Mutating an antibody Fv against 3-isopropylmalate dehydratase small subunit

Target, 3-isopropylmalate dehydratase small subunit: MKGTAWKFGNDIDTDIIVPGRYLIYTDEERLSQHCMEGLDPEFNEKCKKGDFIVAGTNFGCGSSREHAPIALKGVGVSAVIAESFARIFYRNATNVGVPLLEAPGISKIVEDGEEITVDMENATITNENGESIEFKKLPPFMLEILEQGGLIEYLKNKR

Starting Fv: VH: QVQLVQSGAEVKKPGASVKVSCKASGYTFTDHKMHWVRQAPGQGLEWMGWIYPGSDYTNFAQIFQGRVTLTRDTSISTAYMDLNRLKSDDTAVYYCARGLIIEGSDSGNLLDVWGAGTTVTVSS VL: DIQMTQSPSSLSASVGDRVTITCQASQDINDDLNWYQQQPGKAPKLLIYDADSLYTGVPSRFSGSGSGTDFTFTISSLQPEDIGTYYCQQLFLLYTFGGGTKLEIK

All structures and outcomes here are computed by a structural model, so treat them as likely but unverified by measurement.

1. H:I101K: predicted binding deteriorates versus the running best, which here is the starting design. (H: and L: mark the antibody's heavy and light chains, target residues have no prefix, and each chain is numbered sequentially.) The isoleucine, in CDR-H3, packs against D11 and C61. Lysine stays against D11, hydrogen bonds to its backbone and reaches D13 for a salt bridge, but gives up C61. That looks like a good trade on paper, so the contacts alone don't explain the result. Possibly a flexible, charged side chain costs more to tuck in here than it earns, especially with H:K33 already paired with D13. The isoleucine stays.

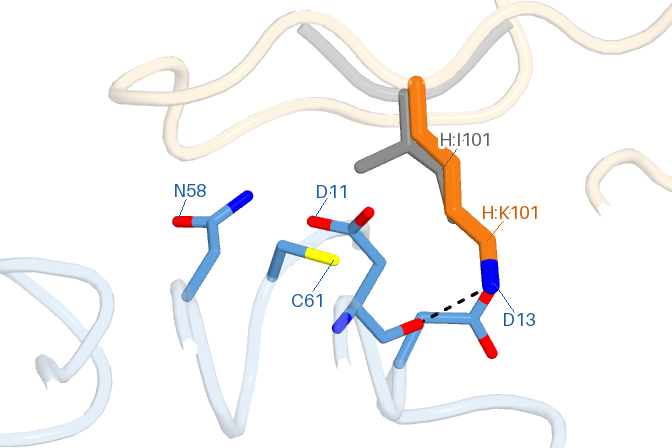
H:I101K beside D11, D13, N58 and C61, with the old side chain in gray, the new one in orange and the target's residues in blue. Each close-up shows one of several predicted models, with close polar atoms joined by dashes; only those that persist from model to model count as bonds in the text.

2. With L:N30T in place, binding is predicted to be far weaker than for the running best. This CDR-L1 asparagine lies against S64 and hydrogen bonds to it. With threonine, the model cannot place the antibody reliably, so there are no new contacts to compare. Threonine is also polar, but it is shorter and branches next to the backbone, so it may miss the serine or distort the loop. L:N30 is kept.

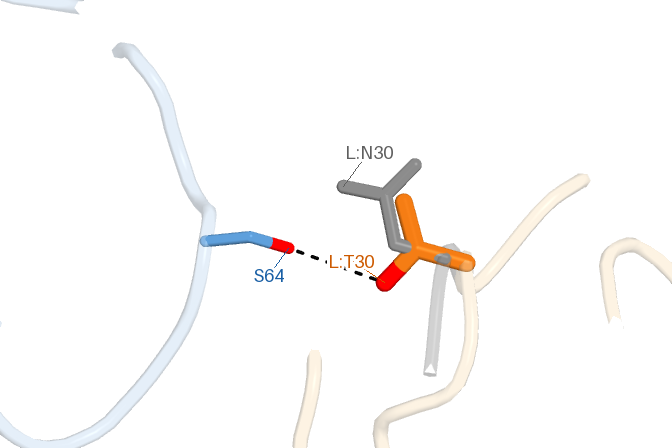
L:N30T shown with the target's S64.

3. Relative to the running best, L:D32E makes the modelled interaction much weaker. The CDR-L1 aspartate hydrogen bonds to S63 and to both the side chain and backbone of S64. Glutamate keeps the S64 bonds and still rests on S63, but no longer bonds to it. The heavy chain is affected too. H:G108 gains a backbone bond with G62, while H:K33 stops packing on D15, H:Y57 stops packing on E37, and H:D106 loses its bond to the R87 backbone. The charge is unchanged, so the likely problem is length: an extra methylene at this serine loop seems to shift the whole Fv. The aspartate remains.

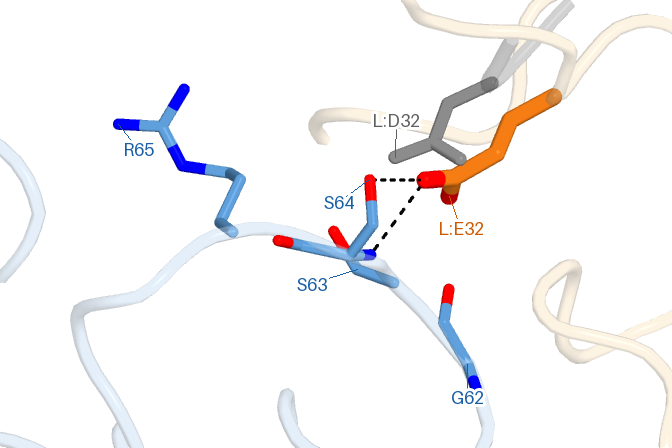
L:D32E next to the target loop of G62, S63, S64 and R65.

4. The predicted change in binding for H:G108M is a large decrease. This CDR-H3 glycine only grazes G62, and the methionine candidate yields no trustworthy complex. A residue with little contact is not necessarily free to change. Glycine may be needed because there is no room for a side chain, or because the loop takes a backbone shape that other residues find difficult. This candidate cannot separate those explanations, and it is dropped.

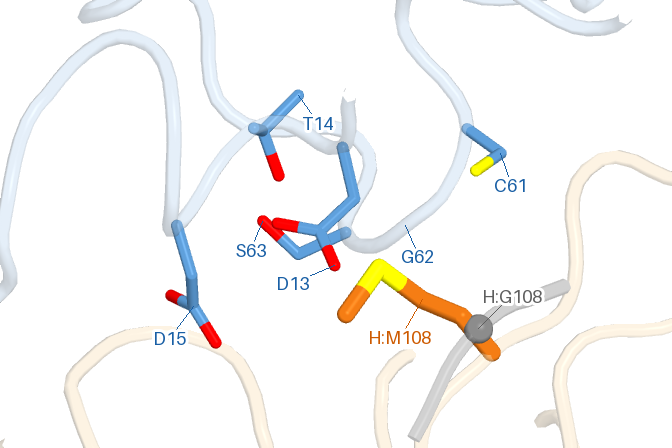
H:G108M with D13, T14, D15, C61, G62 and S63 of the target.

5. Mutant H:D106P has sharply diminished binding in the prediction. The aspartate is a busy CDR-H3 residue: its backbone pairs with that of G62, and its side chain packs on R87 and I88 and hydrogen bonds to their backbone. A carboxylate is a natural partner for exposed backbone NH groups. Proline has neither that carboxylate nor an NH of its own, and it restricts the loop, which plausibly explains why no dependable binding mode emerges. H:D106 stays.

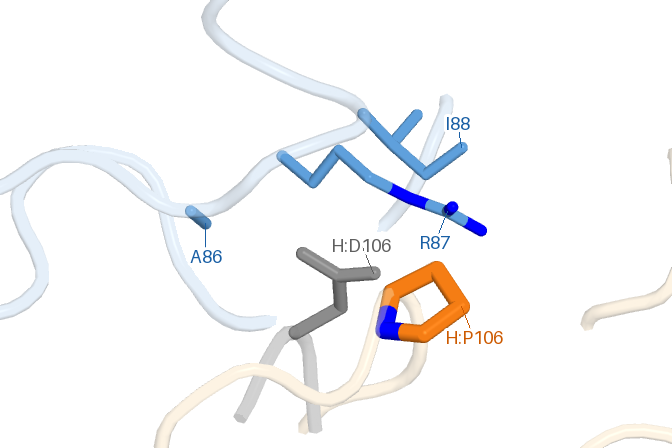
H:D106P near the target's A86, R87 and I88.

6. L:L94M: predicted binding improves over the running best. Leucine at this CDR-L3 position packs on G20, and so does methionine, so the contacts don't reveal the reason. Glycine leaves the target's backbone exposed, and an unbranched, flexible side chain may settle against that surface more comfortably. L:L94M is carried forward.

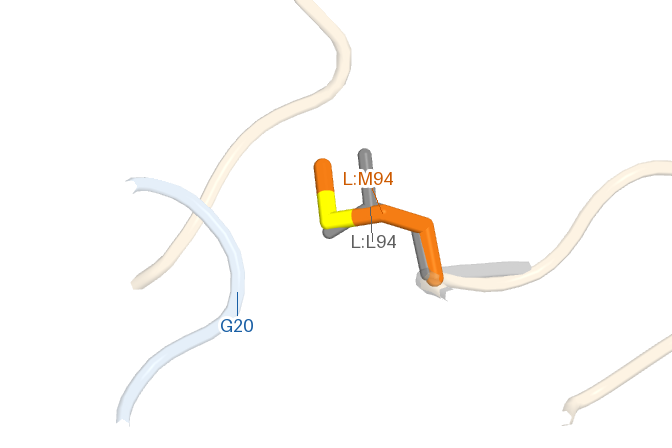
L:L94M alongside the target's G20.

7. With H:S55N in place, binding is expected to be much weaker than for the running best. The CDR-H2 serine hydrogen bonds to the G38 backbone and packs on L39. Asparagine preserves the bond but loses the packing. Nearby, H:Y57 no longer lies against R21, and H:N59 loses its bond to the R21 backbone. My inference is that the larger side chain nudges CDR-H2 out of position, so that keeping the local hydrogen bond is not enough. The serine is retained.

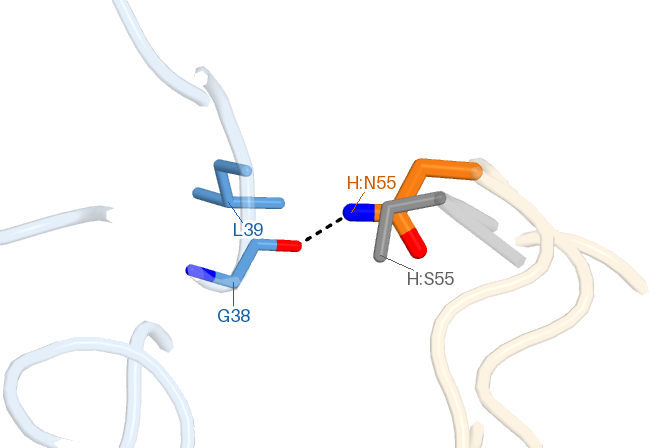
H:S55N with G38 and L39 of the target.

8. Relative to the running best, H:W50M makes the predicted interaction far weaker. The tryptophan, at the base of CDR-H2, packs against D15, the aspartate that H:K33, H:N109 and L:Y95 also engage. With methionine the antibody has no convincing placement on the target. The broad, rigid indole probably walls in this polar cluster and supports the surrounding loops, which a thin, flexible chain would struggle to do. H:W50 stays.

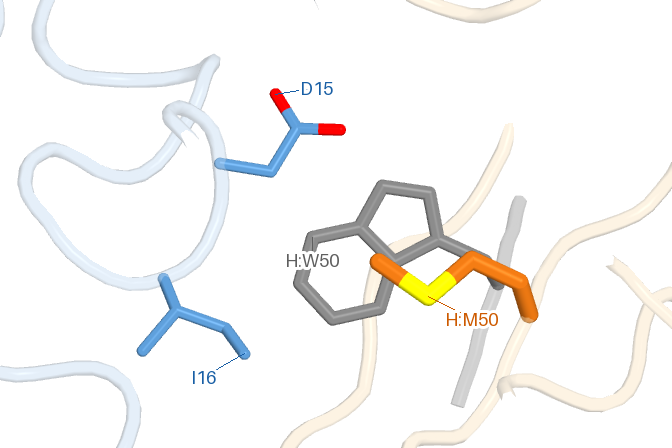
H:W50M beside the target's D15 and I16.

9. For H:Y57F, the computed change in binding is a large decrease. This CDR-H2 tyrosine packs among P19, R21, E37 and G38, and hydrogen bonds to R21 and E37. Phenylalanine still sits against P19, E37 and G38, but loses both the hydrogen bonding and the R21 packing. Since only the hydroxyl is removed, the comparison is unusually clean: the site appears to need a polar tip between those charged residues as well as a ring. The tyrosine is kept.

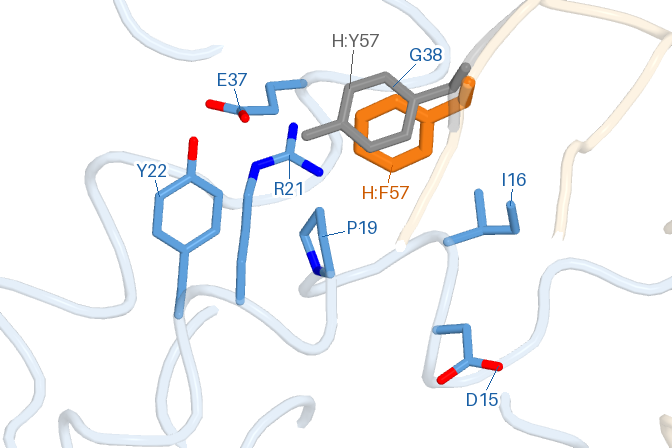
H:Y57F among target residues D15, I16, P19, R21, Y22, E37 and G38.

10. Mutant H:E103R shows enhanced binding in the model. The CDR-H3 glutamate makes only glancing contact with D11 and T57, and puts a negative charge near an acidic stretch of the target. Arginine packs against D11 and forms a salt bridge with it, probably turning a repulsion into an attraction. Compare H:I101K, which also adds positive charge near D11 but replaces a residue that is already packed; here there is little to lose. H:E103R joins L:L94M in the running best.

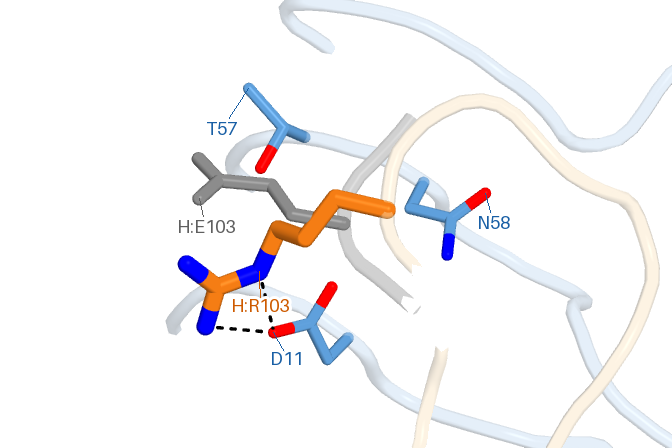
H:E103R with the target's D11, T57 and N58.

11. H:P53R: modelled binding improves over the running best. The CDR-H2 proline has no lasting contact with the target, whereas arginine hydrogen bonds to the backbone of N10 and D11. Its long side chain and guanidinium donors suit exposed carbonyls. The neighbours adjust: H:Y57 picks up packing on I16 while H:W50 loses it, H:S55 loses its G38 bond, and H:R103 stops packing on D11. The new hold on the N10–D11 loop apparently outweighs those losses, although removing the proline could also help. H:P53R is carried forward.

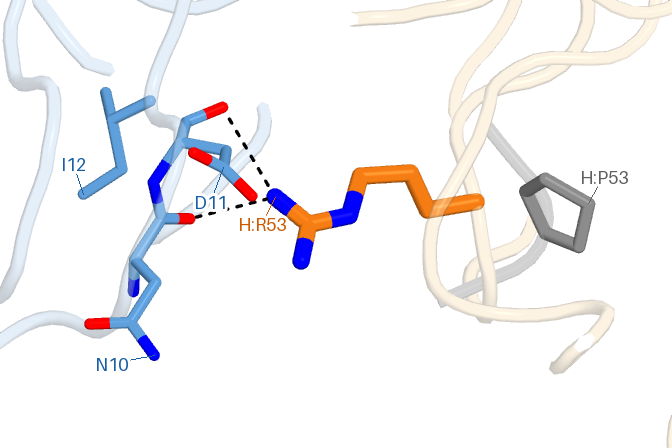
H:P53R near N10, D11 and I12 of the target.

12. With L:F92Y in place, predicted binding is about the same as for the running best. The CDR-L3 phenylalanine uses its backbone to hydrogen bond to S63 and R65, and packs against S64 and R65. Tyrosine does all of the same things. Unlike the hydroxyl of H:Y57, this one finds no partner on the target and seems neither to help nor to hurt. The running best keeps phenylalanine.

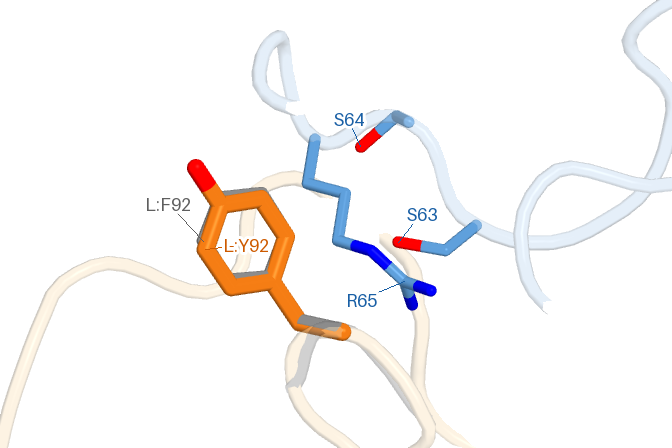
L:F92Y with the target's S63, S64 and R65.

13. Relative to the running best, L:F92Q makes the computed interaction weaker. Glutamine keeps the backbone bond and packing with R65, and swaps packing on S64 for a hydrogen bond, but the backbone bond to S63 disappears. Changes spread from there: H:W50 and H:N59 gain contact with P19, H:N59 leaves G20, L:L93 trades R65 for G20, and H:N109 loses its bond to D13. Taken with the tyrosine result, this suggests that an aromatic ring at this position helps seat the Fv against the serine loop. L:F92 stays.

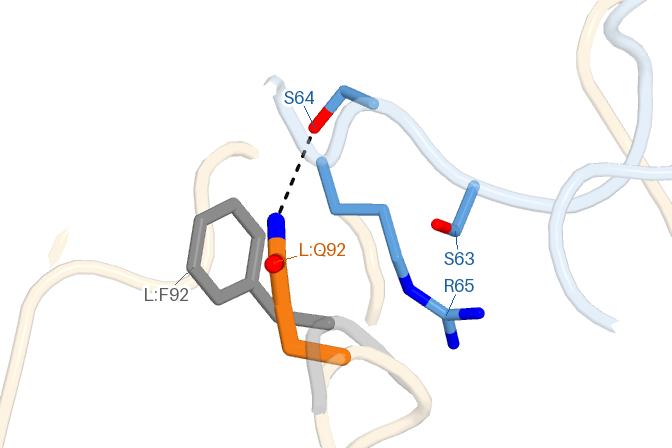
L:F92Q against S63, S64 and R65 of the target.

14. The predicted change in binding for H:K33R is a decrease. The CDR-H1 lysine forms salt bridges with D13 and D15 and packs on D15. Arginine keeps the salt bridges but not the packing. H:N109 also loses its bond to D15, H:N59 comes off G20, and L:L93 comes off R65. The bulkier guanidinium probably crowds the cluster around D15, so matching the charge does not guarantee a fit. The lysine is kept.

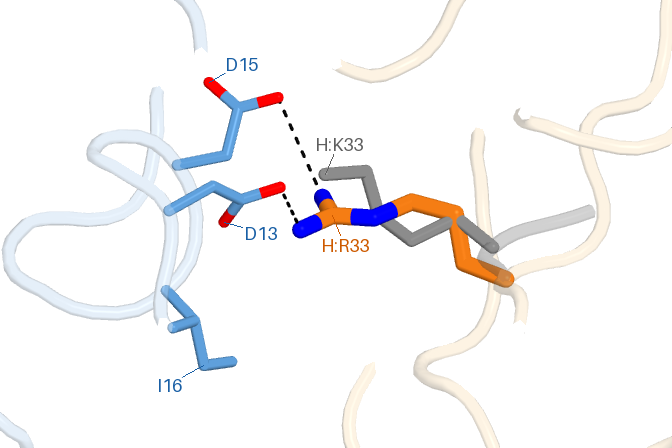
H:K33R with the target's D13, D15 and I16.

The best design overall is candidate 11, which carries L:L94M+H:E103R+H:P53R. It is predicted to bind far better than the starting Fv, and its interface is modelled with confidence.

Final sequence: VH: QVQLVQSGAEVKKPGASVKVSCKASGYTFTDHKMHWVRQAPGQGLEWMGWIYRGSDYTNFAQIFQGRVTLTRDTSISTAYMDLNRLKSDDTAVYYCARGLIIRGSDSGNLLDVWGAGTTVTVSS VL: DIQMTQSPSSLSASVGDRVTITCQASQDINDDLNWYQQQPGKAPKLLIYDADSLYTGVPSRFSGSGSGTDFTFTISSLQPEDIGTYYCQQLFLMYTFGGGTKLEIK

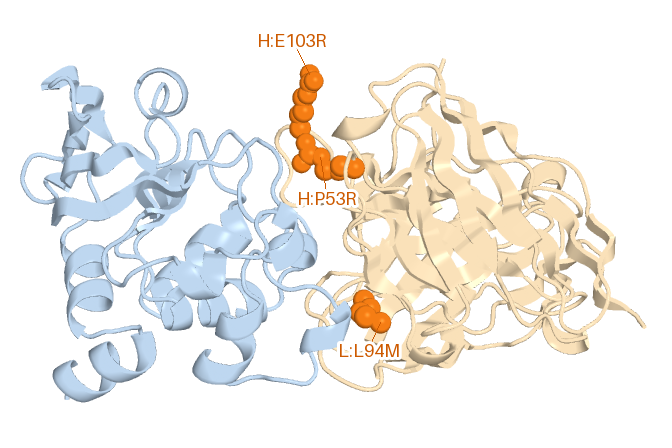
The whole final complex, with the target in pale blue, the antibody in pale orange and the side chains that differ from the start as orange spheres.

So what does this target want? At the acidic D13 and D15, the predictions favor lysine at H:33 and the large ring of H:W50, supported by hydrogen bonds from H:N109 and L:Y95. Toward N10 and D11, they favor arginine at the previously underused H:53 and H:103, with hydrophobic isoleucine preferred over lysine at H:101. Between R21 and E37 they favor tyrosine at H:57, hydroxyl included, with a small serine nearby at H:55. Against G20, methionine is preferred to leucine at L:94.

Along the loop from G62 to R65, the predictions favor the short polar side chains of L:N30 and L:D32, an aromatic ring at L:92 and glycine at H:108. The aspartate at H:106 links that loop to the backbone of R87 and I88.

They argue against lengthening side chains in snug polar sites, even with the charge preserved, and against stripping a ring or hydroxyl that is in use. Bulk at H:108 and proline at H:106 are also disfavored. Added positive charge is predicted to pay where the old residue contributes little and the acidic N-terminal loop is within reach.